This site on a MaoC-like domain-containing protein from Bacillales poses a mixed chemical problem. Its helices present methionine, leucine and tyrosine side chains, while nearby strands and loops offer backbone groups and charges. A binder has to cover the nonpolar surface without stranding polar groups away from water. All structures and changes in binding described here are computed, not measured.

Target sequence: MSQRILVTTEAIHQYADASKDMAPIHLIEDAAIKAGYKRPVAHGMYIMGLAQSLYLQEHPSHWISTFQMKFHKPLFVDTVAIFNFEYSYGSIQVTVTEDCGEVVASGTFDVIEVTL

Starting design, a 90-residue minibinder: MSNIEKFKEDLKKLLKEEGISYFEAPGNAMMLYSEKELSDEVIKKIEELAKKHGVDVDLGKVPADPAYLPFPNSSENKMYFIRVKEKENQ

A model of the two together, with the target as the first chain:
């Protein structure tokens, strides 16, 4: 199962303001370019939050008990992120890809059943 | 506006008053970020607000990987998920 989310400049600026993570590589094009990126990059914590939220909304009888995510490359702001969830080896695997198909992050989590 | 939208508007005001960071997730959900555990008073206020607007909420902590915190080195991420839904009548 996959879900497509456009990670907008507006969402990232709102997240930066709310989280107090104002690192310029997320917000300012020139700072991102100086750091070696072609555009500003999304906060890792924002991507982690999206992954958990998307899973939980699709699985109302579940809650997440553990969660880990590894970032392999940056996800650029104003791109579509595709979240894929698979059951594997007794846990849930999440893969985040950008539109071109490259994996930007991968993670695993365990869930517990909760009463509705 | 629906009851859920009214609740979400008032919830955002409450979170800002309490200094709790959040972002809206797709659907009827929000992720909350806090440097501390949410106090019982804040949780109670959220629940009372849900009752006021006639909605049900699922609120709970979700795990966060400390390796991705920009700072400070907190021993535990304080992330919460809120899912909002209309009450079902039987």
């Amino acid at each position: 199962m996959s879900q497509r989310i456009l990670v907008t400049t507006e969402a990232i600026h709102q997240y930066a303001d709310a989280s107090k993570d104002m690192a310029p590589i997320h917000l300012i094009e020139d700072a991102a370019i100086k750091a070696g990126y072609k555009r500003p990059v999304a906060h890792g914590m924002y991507i982690m939050g999206l992954a958990q939220s998307l899973y939980l909304q699709e699985h109302p009888s579940h809650w997440i008990s553990t969660f880990q995510m590894k970032f392999h490359k940056p996800l650029f702001v104003d791109t579509v992120a595709i979240f894929n969830f698979e059951y594997s080896y007794g846990s849930i695997q999440v893969t985040v890809t950008e539109d071109c198909g490259e994996v930007v992050a991968s993670g695993t989590f365990d869930v517990i059943e909760v009463t509705l | 506006m629906s009851n859920i939208e009214k609740f979400k508007e008032d919830l955002k005001k409450l979170l800002k008053e309490e200094g709790i960071s959040y972002f809206e997730a797709p659907g009827n959900a929000m992720m909350l970020y806090s440097e501390k555990e949410l106090s019982d008073e804040v949780i109670k206020k959220i629940e009372e607000l849900a009752k006021k607007h006639g909605v049900d909420v699922d609120l709970g902590k979700v795990p966060a990987d400390p390796a991705y915190l920009p700072f400070p080195n907190s021993s535990e991420n304080k992330m919460y998920f809120i899912r909002v839904k209309e009450k079902e009548n039987q």

## Variant 1: Pro26Asp

Changing binder proline 26 to aspartate gives a variant predicted to bind worse than the start. The loop proline rests against target Ile5 and Leu50, with its backbone hydrogen-bonded to Gln57. With aspartate, no reliable pose emerges, suggesting that this starting interface cannot easily spare that nonpolar contact. Proline stays.

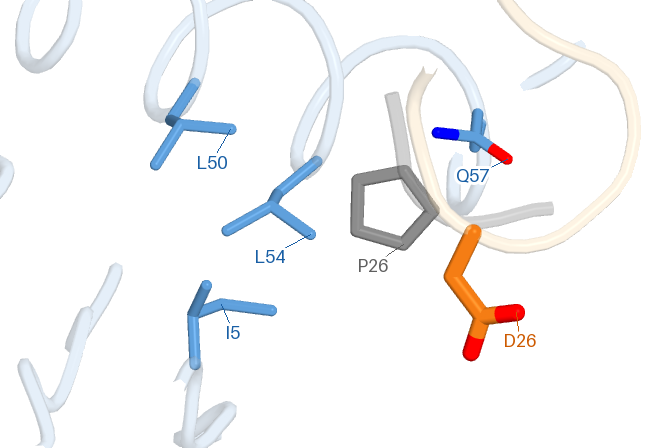
Pro26Asp overlaid on the earlier pose near target Ile5, Leu50 and Gln57, with the old side chain gray, the new one orange and target residues blue. Here and below, any dashes link polar atoms that lie close in one sampled model; the text follows the consensus of the predictions, so the two can differ.

## Variant 2: Lys61Phe

Editing lysine 61 to phenylalanine leaves predicted binding about the same. Both residues hydrogen-bond to target Trp63 through their backbone, which may explain the indifference. Small shifts elsewhere, around target Gln14 and Ala18, bring no net gain, and lysine is kept.

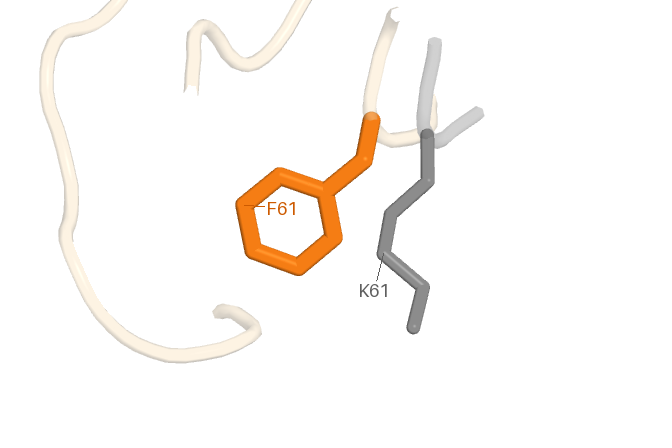
Lys61Phe, with no target residue near enough to draw.

## Variant 3: Lys61Gln

With lysine 61 changed to glutamine, the design is about as likely to bind, by the model. The backbone bond to target Trp63 persists, so neither charge nor shape seems important at this strand position. The start remains the best design so far.

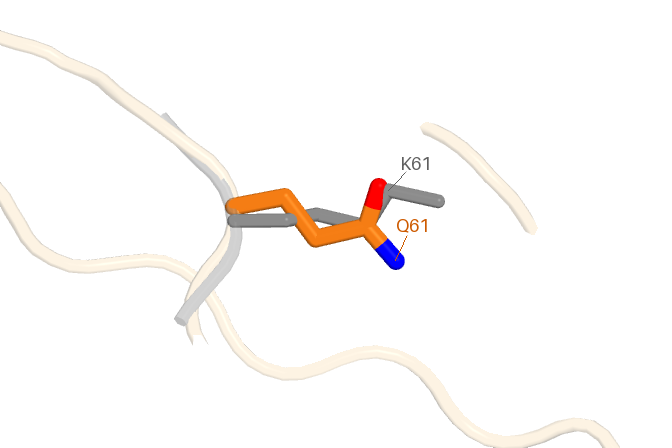
Lys61Gln, with no target residue in drawing range.

## Variant 4: Phe23Glu

The edit of phenylalanine 23 to glutamate is predicted to make binding worse. From the binder's first strand, the ring lies against target Tyr15, Tyr46 and Gly49. The glutamate variant cannot be placed confidently, plausibly because a carboxylate is costly to bury on this aromatic patch. The edit is dropped.

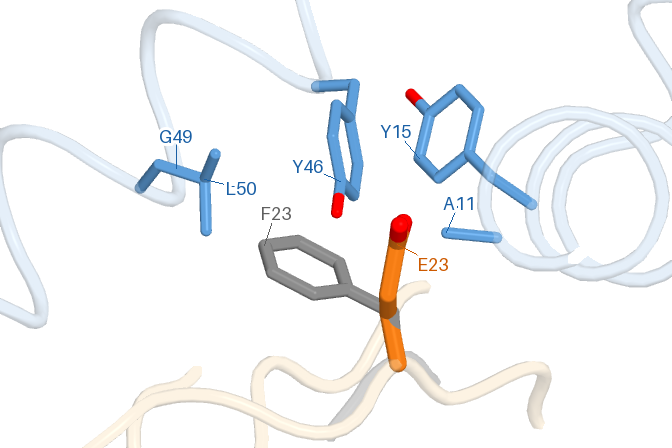
Phe23Glu overlaid on the earlier pose, near target Tyr15, Tyr46 and Gly49.

## Variant 5: Val62Phe

Changing valine 62 to phenylalanine yields a design predicted to bind far better. The loop valine touches target Gln52 and Trp63; phenylalanine leaves Trp63 and spreads over Met45, Met48, Gly49 and Gln52. Glycine leaves room on a helix surface, which the larger nonpolar side chain probably fills. Elsewhere, binder Phe23 gains target Gln14 and binder Met31 gains target Tyr15, while contacts with target Gln57 disappear. This becomes the best design so far.

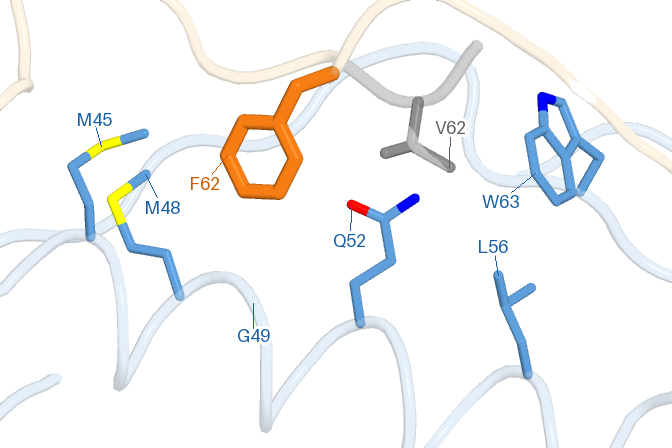
Val62Phe among target Met45, Met48, Gly49, Gln52 and Trp63.

## Variant 6: Arg83Leu

On the Phe62 design, editing arginine 83 to leucine makes binding far less likely, by the model. From the fourth strand, arginine hydrogen-bonds to the backbone of target Leu56, His59, Pro60 and His62, and leans on Leu56, Pro60 and Trp63. Leucine's side chain cannot donate such bonds, a likely reason that no dependable pose appears. Arginine stays.

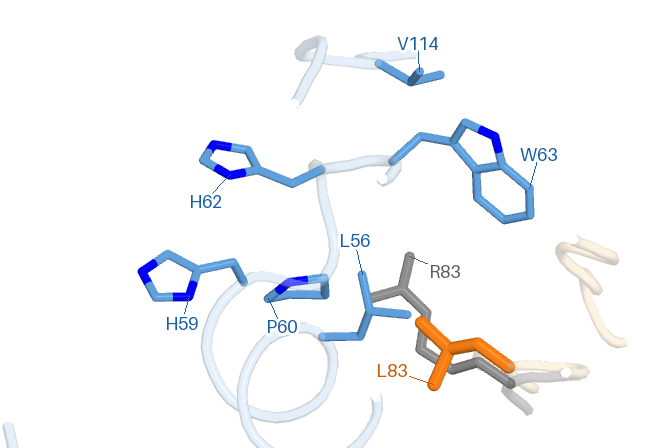
Arg83Leu beside target Leu56, His59, Pro60, His62 and Trp63.

## Variant 7: Arg83Gln

Changing arginine 83 to glutamine gives a variant predicted to bind far worse. Glutamine touches target Leu56, Trp63 and Ile64 and bonds to the Ile64 backbone, but arginine's hydrogen bonds are gone. Binder Phe62 and Pro63 also lose target Gln52. A shorter, neutral donor apparently cannot serve the carbonyls around this helix end, and the edit is set aside.

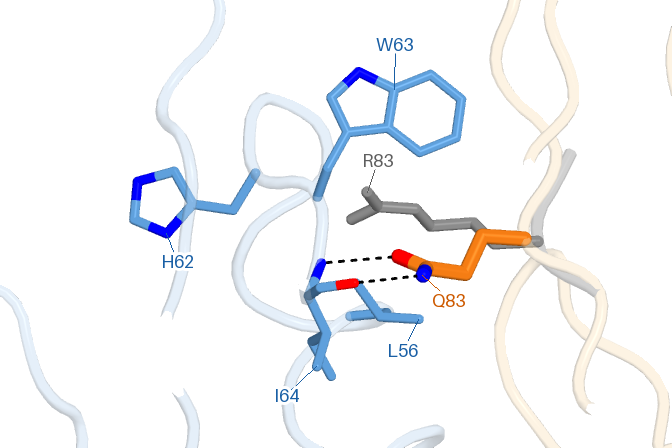
Arg83Gln near target Leu56, His62, Trp63 and Ile64, with the old binder overlaid on the new pose.

## Variant 8: Phe71Gln

Predicted binding holds steady when phenylalanine 71 goes to glutamine. The loop ring only grazes target Asp21, His26 and Gly44, and glutamine finds no lasting contact, so there seems little to lose. Phenylalanine is retained.

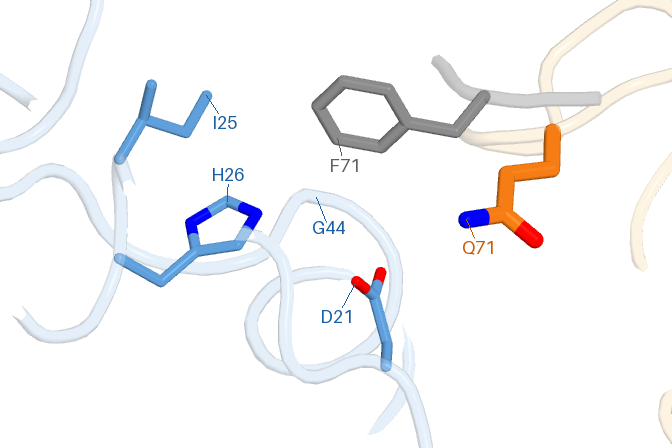
Phe71Gln with target Asp21, Ile25, His26 and Gly44.

## Variant 9: Arg83Phe

With arginine 83 edited to phenylalanine, the design is predicted to bind far worse. No trustworthy pose replaces the bonds to the target backbone between Leu56 and His62. Bulk appears to be no substitute for a long, charged donor, so Arg83 remains.

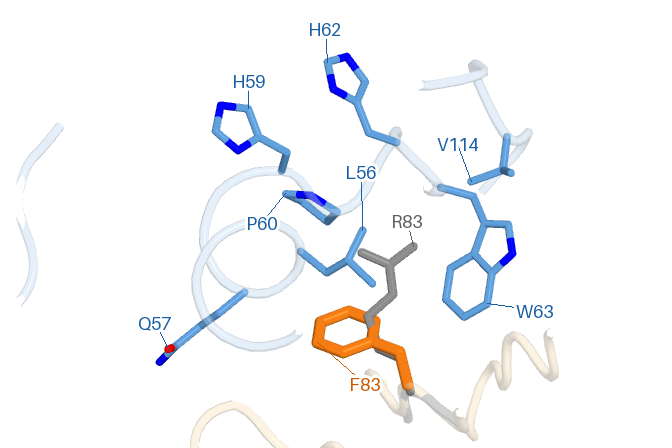
Arg83Phe overlaid on the earlier pose, near target Leu56, His59, Pro60 and His62.

## Variant 10: Asn73His

Changing asparagine 73 to histidine makes little difference to predicted binding. Both loop residues merely brush target Asp21, and histidine also skims Met45. Binder Phe71 picks up target Ile25 and Tyr37 while other contacts lapse. The edit is not carried forward.

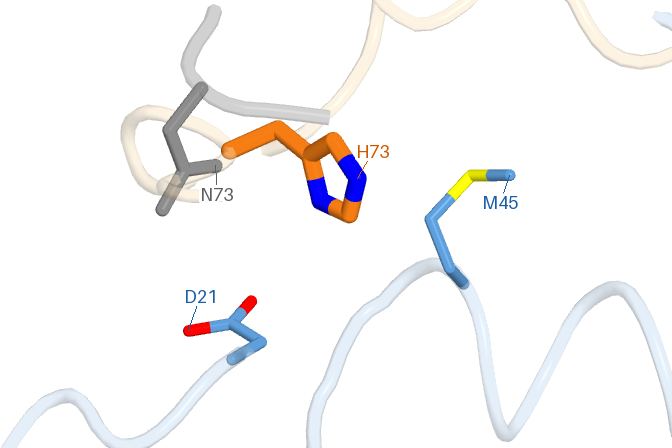
Asn73His beside target Asp21 and Met45.

## Variant 11: Ala25Tyr

Editing alanine 25 to tyrosine makes the design more likely to bind, by the model. Alanine, on the first strand, scarcely reaches target Ser53. Tyrosine lies along target Tyr46, Gly49, Leu50 and Ser53 and hydrogen-bonds to the Tyr46 backbone. The gain plausibly comes from covering the helix while giving the hydroxyl a partner. Binder Met31 loses target Tyr15 and Gly49, and binder Ser74 gains a bond to target Asp21. Tyr25 joins Phe62 in the best design so far.

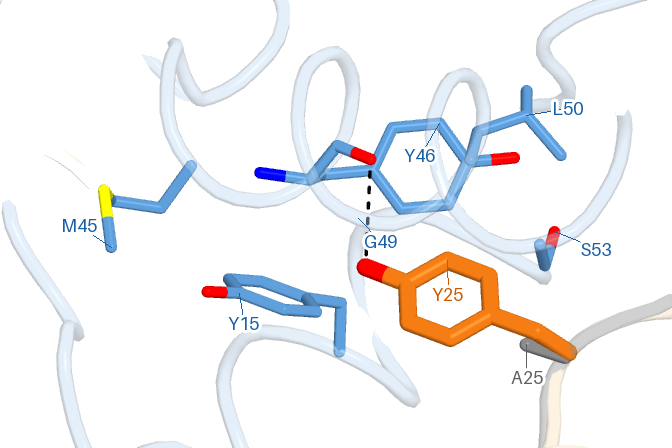
Ala25Tyr with target Tyr46, Gly49, Leu50 and Ser53.

## Variant 12: Phe71Asp

The change of phenylalanine 71 to aspartate leaves the design predicted to bind about equally well. In the Tyr25 design, the ring sits against target Ile25, His26, Tyr37 and Val41, whereas aspartate holds no steady contact. The contacts do not explain why this loss costs so little. Phenylalanine stays.

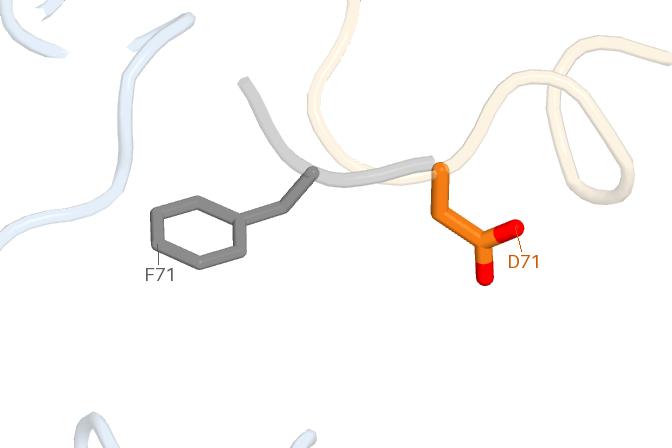
Phe71Asp, with the old binder overlaid on the new pose and no target residue close enough to draw.

## Variant 13: Tyr33Phe

With tyrosine 33 changed to phenylalanine, the binder is predicted to bind better. This second-strand ring keeps its contacts with target Tyr15, Ala18 and Ser19 but gives up a hydrogen bond to Tyr15. Perhaps that bond does not repay the cost of removing the hydroxyl from water. Binder Phe23 also gains target Ala11. Phe33 is carried forward with Tyr25 and Phe62.

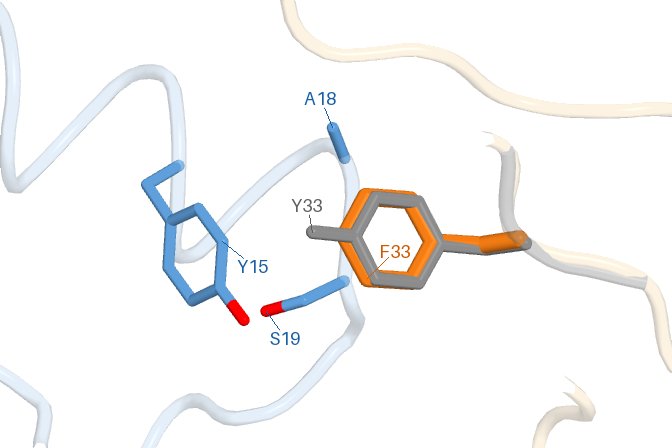
Tyr33Phe beside target Tyr15, Ala18 and Ser19.

## Variant 14: Phe71Leu

Editing phenylalanine 71 to leucine leaves binding about as likely, by the model. Although nonpolar, leucine does not hold the ring's place on target Ile25, His26, Tyr37 and Val41. A new backbone bond between binder Asp65 and target Phe67 brings no overall advantage, and the edit is not kept.

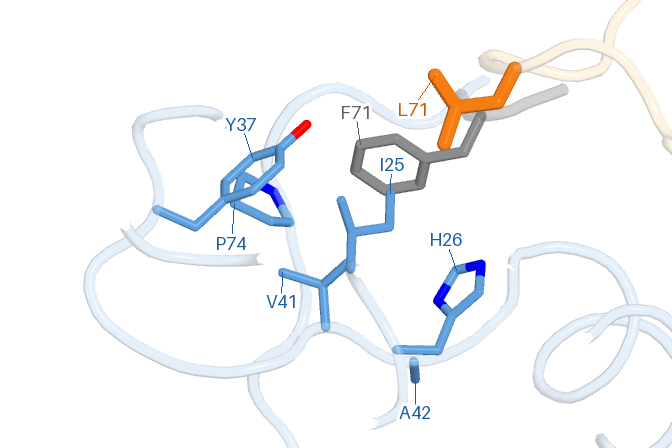
Phe71Leu with target Ile25, His26, Tyr37 and Val41.

## Variant 15: Phe62Met

Taking phenylalanine 62 to methionine gives essentially unchanged predicted binding. Methionine keeps target Met45, Met48 and Gln52 while losing Gly49, which suggests that nonpolar reach matters more here than aromaticity. The best design so far retains Phe62.

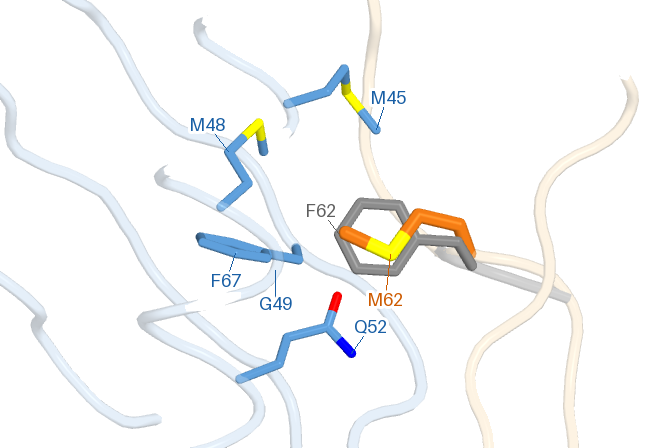
Phe62Met among target Met45, Met48, Gly49 and Gln52.

## Variant 16: Asn77Arg

When asparagine 77 is edited to arginine, predicted binding stays level. The loop asparagine hardly meets target Ser19 and Lys20, while arginine settles against Lys20. The closeness of like charges may offset the added contact. Asparagine is kept.

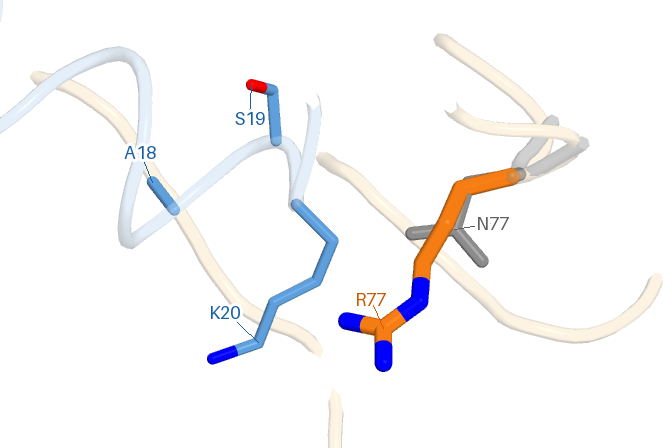
Asn77Arg near target Ala18, Ser19 and Lys20.

## Variant 17: Pro26Asp

Changing proline 26 to aspartate, now alongside Tyr25, Phe33 and Phe62, gives a variant predicted to bind about as well as the best design so far. Proline's contact with target Leu50 gives way to a bond from the aspartate backbone to target Ser53. The same edit hurts the starting design; here proline touches less, and the remodelled interface probably depends less on it. Proline stays.

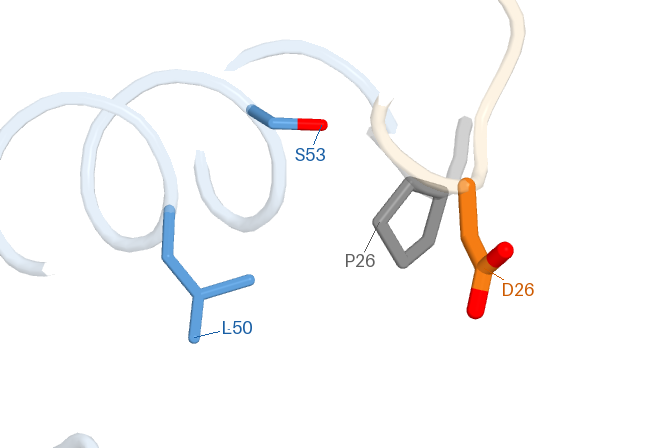
Pro26Asp beside target Leu50 and Ser53.

## Variant 18: Phe71Trp

The edit of phenylalanine 71 to tryptophan has no clear effect on predicted binding. The larger ring keeps target Ile25 but loses His26, Tyr37 and Val41, again pointing to a permissive position. It is not adopted.

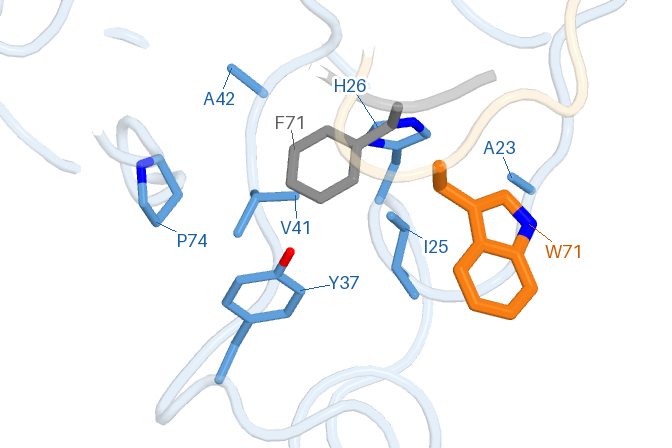
Phe71Trp with target Ile25, His26, Tyr37 and Val41.

## The resulting design

The best design overall is variant 13, combining valine 62 to phenylalanine, alanine 25 to tyrosine and tyrosine 33 to phenylalanine. It is predicted to bind far better than the start, with a confidently modelled interface.

Final sequence: MSNIEKFKEDLKKLLKEEGISYFEYPGNAMMLFSEKELSDEVIKKIEELAKKHGVDVDLGKFPADPAYLPFPNSSENKMYFIRVKEKENQ

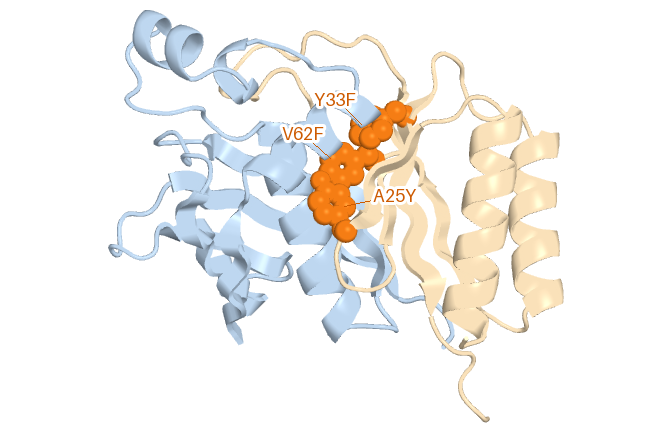
The final complex, with the target pale blue, the binder pale orange and the edited side chains Tyr25, Phe33 and Phe62 as orange spheres.

## What this target wants

The predictions favor large, mostly nonpolar side chains over the target's helices: phenylalanine or methionine at binder position 62 beside target Met45 and Met48, and tyrosine at position 25 along target Tyr46 to Ser53. Around target Tyr15, they favor phenylalanine at binder positions 23 and 33. The key polar anchor is binder Arg83, bonding to the target backbone at Leu56 and His62.

By the model, the edits to avoid are replacing Arg83, putting glutamate at position 23, or returning to small side chains at 25 and 62. Aspartate at 26 is tolerated in the improved interface but not the starting one, and the substitutions tried at binder positions 61, 71, 73 and 77 offer no predicted gain.